Student: Which surface of the target, a DUF7079 family protein from Luteimonas, are we covering with this nanobody?

The target: MPPSNKASPVQPSVEPKRLQLWQALSALFLDTEIDDGAIAAIARVVRDTSYSADEVHRALWGEVYPVLAPNLRSVAGNWSGWSDAWLLVHLRVHIGAVPTPRGRVAAAIVHDWTRVAAHLPPEFA

The starting binder: EVQLVESGGGLVQTGDSLRLSCAASGSTSSIEIMAWFRQAPGKQRELVARVTIDPTEYYADFAKVRFTISRDTAKQTVYLQMSSLRPEDTAVYYCAVSKKPKLYWGQGTQVTVSS

Co-folded model of the target and the binder:
């Protein structure tokens, strides 16, 4: 339960499995075509981390998307990925509800996420 | 460009405390995040703690109880207060700062904890 009063400056710890989830989700933001093998690999990691659909939604839209979405609009975008150190420094665990963003970049992510979710239980769609 | 200078490392005994410092200089006005990493011989570099300008602090599990990160915005300096040190804390400790899109690294300071 996230506090709503004078919040502690300390964020929740990042579990190793959350870093694994972040790495997998980050692949959706590479400036390159995502083939079916890569989609299946992302789904495998999501299953292996055992996060709920709500947690994965928050990770994708509340944690990864705000930081990595600019890569999909940049000519000088990242094509090879982000290091664990980079993700640990820049991403933050998000607590609370996260609306799915609107716009062309968000729609592109929704498209590829739909491909990932086809490998997962229905609540992930 | 950002230059980072770490200090405060050394040889200590199990149970001791140590305070690491890292001063950032150069183009520091847009530094968003300051962090400490460590790397023991033969192991991967791992995040110890980070602090944002807000400030919001994050700690790895091994560091939550025994280590405290803090930042002095006027000096553009980040600190790591380490207490109850154990031999497994032996590592080179690296300062890192984020000035998007780049992550800048210090040269590291050795911490050695003897039994």
């Amino acid at each position: 339960m996230p506090p709503s009063n004078k919040a502690s400056p300390v964020q929740p710890s990042v579990e190793p499995k959350r870093l694994q989830l972040w790495q997998a989700l980050s692949a959706l933001f590479l400036d390159t075509e995502i083939d079916d093998g890569a989609i299946a690999a992302i789904a495998r990691v999501v299953r292996d981390t055992s996060y709920s659909a709500d947690e994965v939604h928050r990770a994708l839209w509340g944690e990864v998307y705000p930081v990595l979405a600019p890569n999909l609009r940049s000519v000088a975008g990242n094509w090879s990925g982000w290091s664990d150190a980079w993700l640990l420094v820049h991403l933050r665990v998000h607590i609370g509800a996260v609306p799915t963003p609107r716009g062309r970049v968000a729609a592109a992510i929704v498209h590829d996420w739909t491909r990932v979710a086809a490998h997962l239980p229905p609540e992930f769609a | 460009e950002v230059q980072l200078v770490e200090s405060g490392g050394g040889l200590v005994q199990t149970g001791d405390s140590l305070r690491l410092s890292c001063a950032a200089s150069g183009s520091t006005s847009s530094i968003e995040i300051m962090a400490w990493f460590r790397q023991a011989p033969g192991k991967q570099r791992e995040l110890v703690a980070r602090v944002t300008i807000d400030p919001t602090e994050y700690y790895a599990d091994f560091a939550k109880v025994r280590f405290t990160i803090s930042r002095d915005t006027a000096k553009q300096t980040v600190y790591l207060q380490m207490s109850s040190l154990r031999p497994e804390d032996t590592a080179v400790y690296y300062c890192a700062v984020s000035k998007k899109p780049k992550l800048y690294w210090g040269q590291g300071t050795q911490v050695t904890v003897s039994s």

Tutor: The site joins a loop, Pro9 to Val14, with a helical stretch around Ala85 to His90 and the loop residues Leu91 and Arg92. Numbering runs sequentially along each chain, with no antibody scheme. Nothing here is measured; structures and binding effects alike are a model's predictions.

Student: The first step is I33Q, in the binder's CDR1. Does it improve binding?

Tutor: The starting design, our reference until something beats it, has no reliable placement on the target, so Ile33 has no assignable partners. And no, the swap makes predicted binding worse. The variant is also unplaced, so contacts can't explain why.

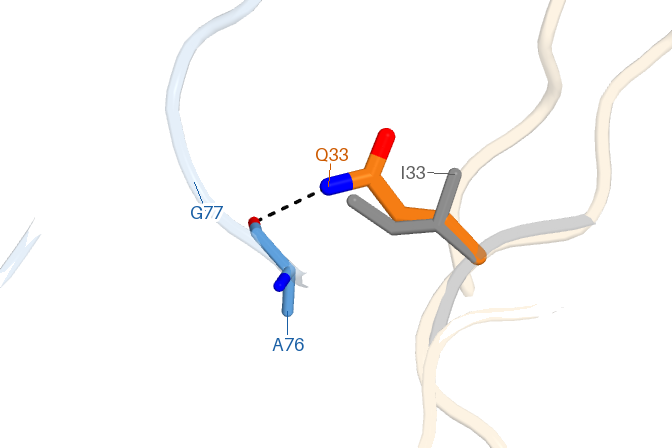
I33Q is overlaid near target Ala76 and Gly77, with the old side chain gray, the new one orange and target residues blue. Dashes in these pictures mark polar contacts in a single prediction; a bond that most other predictions lack is treated as absent in the text.

Student: Does R50H, at a CDR2 arginine whose partners are equally unclear, damage the interface?

Tutor: Yes, binding likely suffers. Histidine is shorter and mostly uncharged, but without a trustworthy complex I can't say which difference matters.

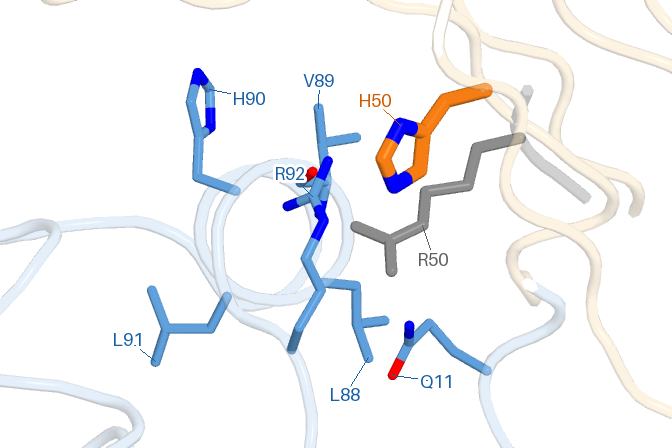
R50H is shown with target Gln11 and Leu88 to Arg92.

Student: Does A35M, at the unplaced Ala35 in CDR1, bind less well than the reference?

Tutor: Yes, less well in the prediction. A methyl group becomes a long, flexible side chain, and the binder's position stays uncertain.

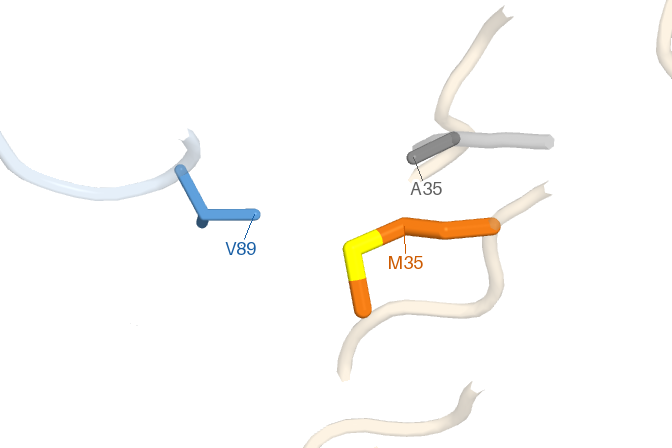
A35M is shown beside target Val89.

Student: Leu103 in CDR3 has no defined contacts either. Is L103P likely to make the binder stickier?

Tutor: No, likely less sticky. Proline restricts the backbone and removes an amide hydrogen, which might disturb the loop, though there is no dependable complex to consult.

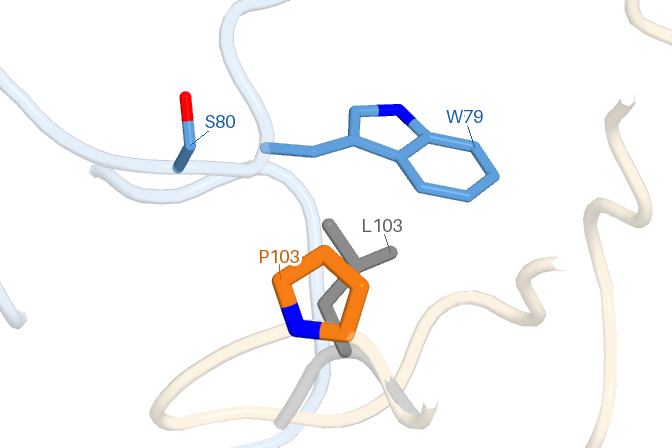
L103P is overlaid near target Trp79 and Ser80.

Student: How would you describe the impact of T56N, at a CDR2 threonine with no known partner?

Tutor: Positive, most likely, and it becomes the reference. The binder now has a credible placement, with Asn56 just grazing target Arg92. An amide is a reasonable neighbor for arginine, but so faint a contact hardly explains the gain.

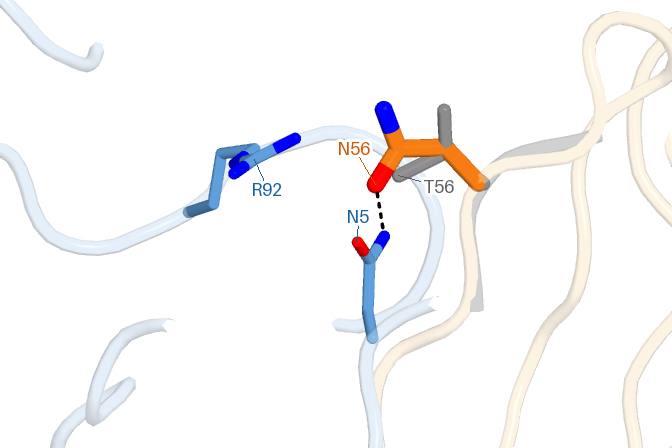
T56N is overlaid near target Asn5 and Arg92.

Student: In this reference, binder Ala35 lightly brushes target Val89. Does A35W improve binding?

Tutor: No, predicted binding is far worse, and the placement becomes unreliable. Tryptophan probably needs more room than there is. Methionine also does worse here, consistent with a preference for something small.

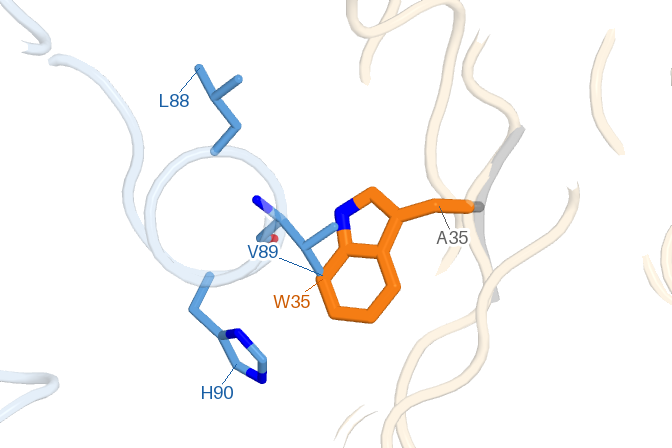
A35W is overlaid beside target Leu88, Val89 and His90.

Student: Glu57 in CDR2 only skims target Asn5. Does E57L damage the interface?

Tutor: No, it likely benefits binding, and we carry it forward. Leu57 rests against target Asn5, Ser8 and Val10, and its backbone hydrogen-bonds to the backbones of Pro9 and Gln11. Elsewhere, binder Lys64 gains a hydrogen bond to target Ser13, and binder Ser98 meets target His90. A nonpolar side chain probably lies against this loop more easily than a carboxylate, letting the backbones pair.

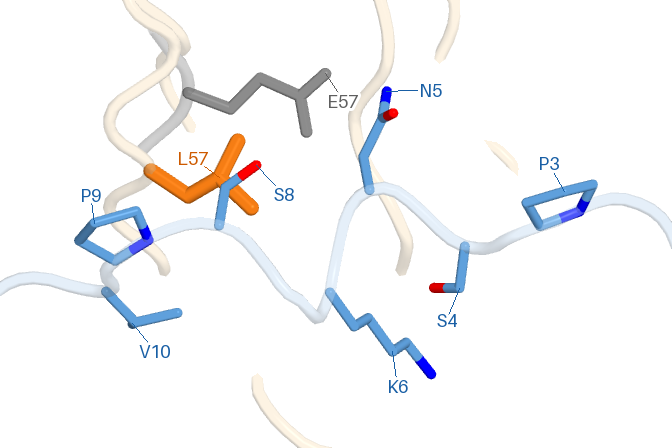
E57L is shown with target Asn5, Ser8, Pro9 and Val10.

Student: Binder Ile33 now leans on target Val89 and His90. Does the I33P variant bind less well than the reference?

Tutor: Yes, far less well by prediction, with no convincing docked arrangement. Proline probably gives up isoleucine's nonpolar reach toward the helix and may also distort CDR1.

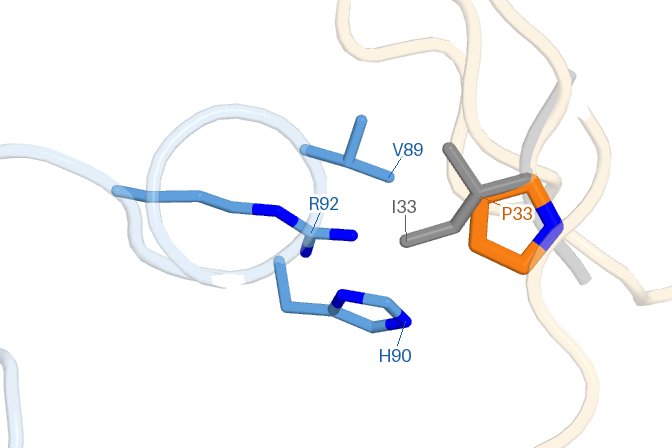
I33P is overlaid beside target Val89, His90 and Arg92.

Student: Binder Arg50 lies against target Val89 and hydrogen-bonds to its backbone, but sits near the like charge of target Arg92. Is R50H likely to make this reference stickier?

Tutor: No, likely much less sticky. The model can no longer place the binder with confidence. Histidine may be too short to reach that backbone, a loss that would outweigh any relief from repulsion.

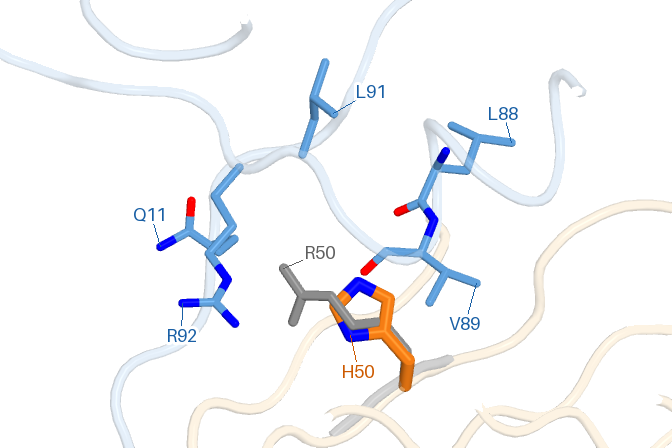
R50H is overlaid among target Gln11, Leu88, Val89, Leu91 and Arg92.

Student: The backbone of Pro101, in CDR3, hydrogen-bonds to target Trp86. What is the impact of P101F?

Tutor: Negligible, most likely, so the reference stays. Phe101 keeps that bond and adds contact with target Trp86 and His90. Perhaps the extra packing only offsets the loss of proline's rigidity.

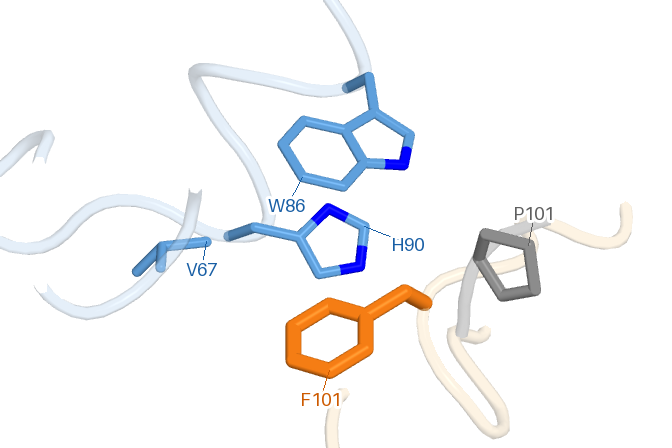
P101F is shown with target Val67, Trp86 and His90.

Student: Tyr58 in CDR2 sits against target Gln11, Ser13 and Val14, and hydrogen-bonds to Val14's backbone. Does Y58W improve binding?

Tutor: No, it makes modelled binding far worse. Trp58 still touches Gln11 and Ser13 but loses Val14, and the binder shifts. Its Leu57 loses contact with target Ser8 and Val10, along with the backbone bond to Pro9. The larger ring seems to pry the neighboring residue off the loop.

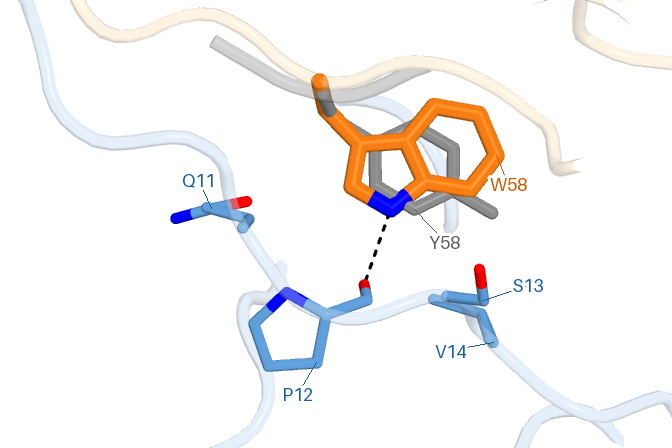
Y58W is shown with target Gln11 to Val14.

Student: Binder Leu103 nestles against target Ala85, Trp86 and Val89. Can you tell me whether L103I damages the interface?

Tutor: Yes, binding likely suffers badly, and no reliable placement remains. Isoleucine is similarly large and greasy but branches nearer the backbone, which suggests that shape matters on this patch of helix.

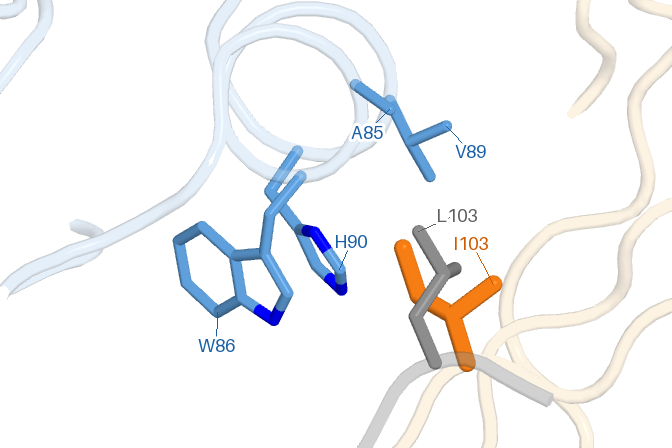
L103I is shown with target Ala85, Trp86, Val89 and His90.

Student: Back at binder Tyr58, with its loop contacts and its bond to target Val14, does Y58L bind less well than the reference?

Tutor: No, it is predicted to bind far better and becomes the reference. Leu58 still contacts target Gln11, Ser13 and Val14, without the hydrogen bond. Binder Arg50 gains hydrogen bonds to target Gln11 and the backbones of Leu88 and Leu91. Meanwhile, binder Leu57 loses target Ser8, and binder Lys64 its bond to Ser13. The smaller leucine may let the surfaces settle so that Arg50 engages more fully.

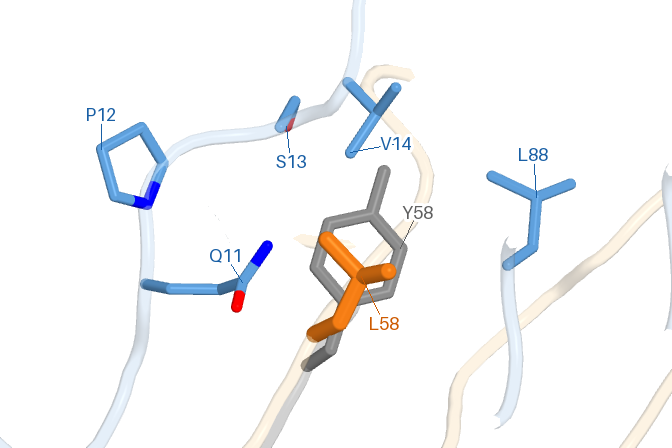
Y58L is shown with target Gln11 to Val14 and Leu88.

Student: Binder Pro101 still bonds through its backbone to target Trp86. Is P101F likely to make this reference stickier?

Tutor: No, binding is likely unchanged, and proline stays. Phe101 again keeps the bond and touches target Trp86 and His90. However, binder Arg50 loses its bond to target Leu88, and binder Leu57 its packing against target Pro9, so gains and losses may cancel.

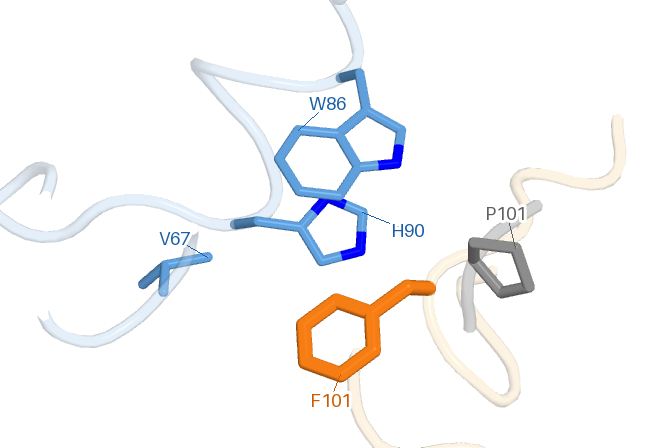
P101F is shown beside target Val67, Trp86 and His90.

Student: Binder Ile33 still rests on target Val89 and His90. How would you describe the impact of I33P now?

Tutor: Strongly negative, most likely. The placement again becomes uncertain, so the improved CDR2 apparently cannot compensate for proline here.

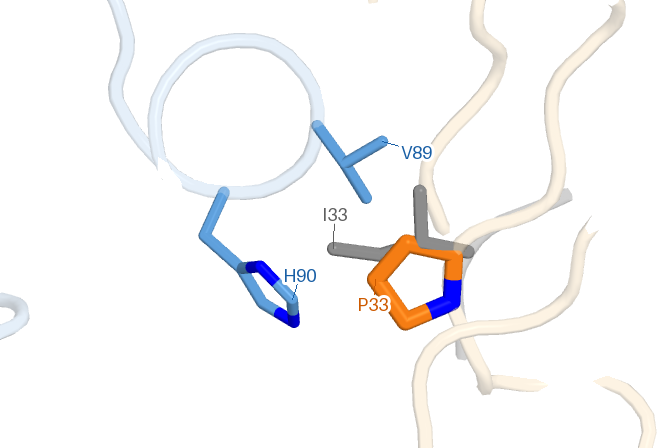
I33P is overlaid beside target Val89 and His90.

Student: Binder Arg50 now bonds to target Gln11 and the backbones of Leu88, Val89 and Leu91, still close to Arg92. Does R50K improve binding?

Tutor: No, predicted binding is worse. Lys50 keeps the backbone bonds and the packing against Val89, but misses Gln11. Binder Asp54 loses its salt bridge to target Arg92, binder Asn56 loses contact with that arginine, and binder Leu57 stops packing against target Pro9. Lysine's single amine probably can't span helix and loop as arginine's broad guanidinium does.

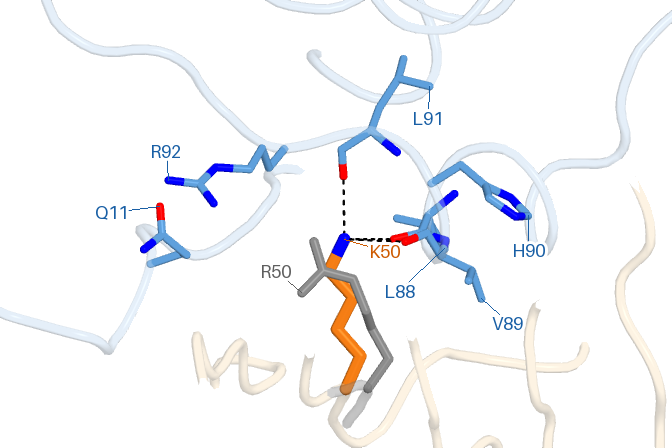
R50K is shown with target Gln11 and Leu88 to Arg92.

Student: Does R50M, replacing that same hydrogen-bonding arginine, damage the interface?

Tutor: Yes, binding likely suffers severely, with no dependable complex left. Methionine is long, but its side chain donates no hydrogen bonds, so the target's backbone carbonyls presumably go without a partner.

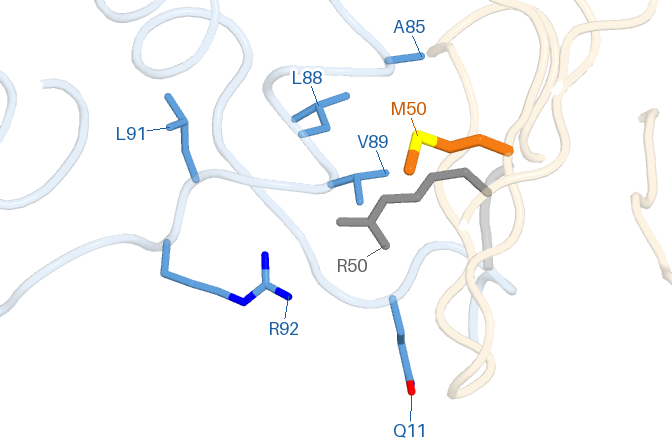
R50M is shown among target Gln11, Leu88, Val89 and Leu91.

Student: Binder Leu103 now touches target His90 as well as Ala85, Trp86 and Val89. Does L103T bind less well than the reference?

Tutor: Yes, it is expected to bind far less well, and its position is unresolved. Threonine is smaller, more polar and, like isoleucine, branched near the backbone, so it probably covers this patch poorly.

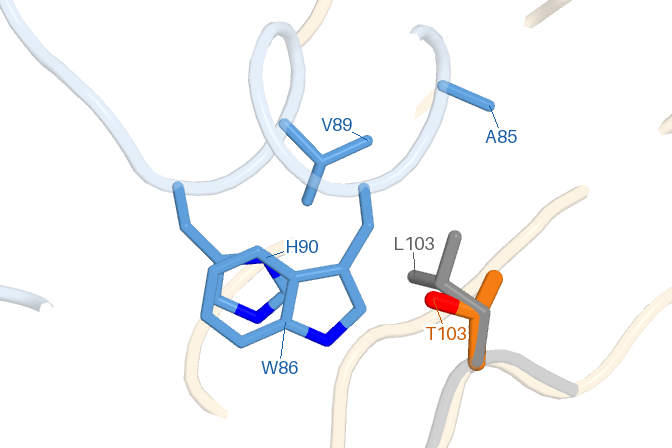
L103T is overlaid beside target Ala85, Trp86, Val89 and His90.

Student: Which design comes out best overall?

Tutor: The one carrying T56N, E57L and Y58L. It is predicted to bind far better than the start, with a confidently modelled interface.

Its sequence: EVQLVESGGGLVQTGDSLRLSCAASGSTSSIEIMAWFRQAPGKQRELVARVTIDPNLLYADFAKVRFTISRDTAKQTVYLQMSSLRPEDTAVYYCAVSKKPKLYWGQGTQVTVSS

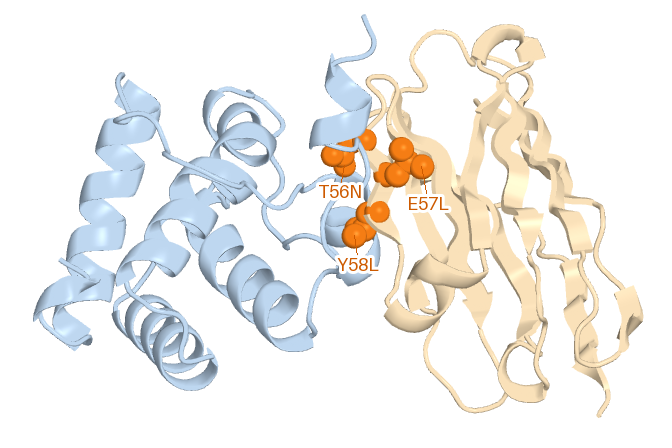
The whole complex shows the target in pale blue and the binder in pale orange, with side chains that differ from the start as orange spheres.

Student: So what does this target want from a binder?

Tutor: On the helix, the predictions favor well-fitted nonpolar side chains: binder Leu103 over target Ala85, Trp86, Val89 and His90, and binder Ile33 on Val89 and His90. The binder's Phe37, Leu47 and Trp105 add framework packing, and its Ser98 hydrogen-bonds to target His90, though no swap tests these.

Along the target's Pro9 to Val14 loop, they favor leucines at binder positions 57 and 58, with the backbone of 57 paired to the target's. Between loop and helix, they favor arginine at binder position 50, donating hydrogen bonds to both sides. Next door, binder Asp54 and Asn56 give target Arg92 an acidic and a polar partner.

They disfavor bulk at binder position 35, tryptophan at 58, glutamine or proline at 33, and proline, isoleucine or threonine at 103. At 50, even lysine falls short, and histidine and methionine are heavily penalized once the interface is in place. Phenylalanine at 101 adds contact but no predicted benefit, so fit appears to count for more than added surface.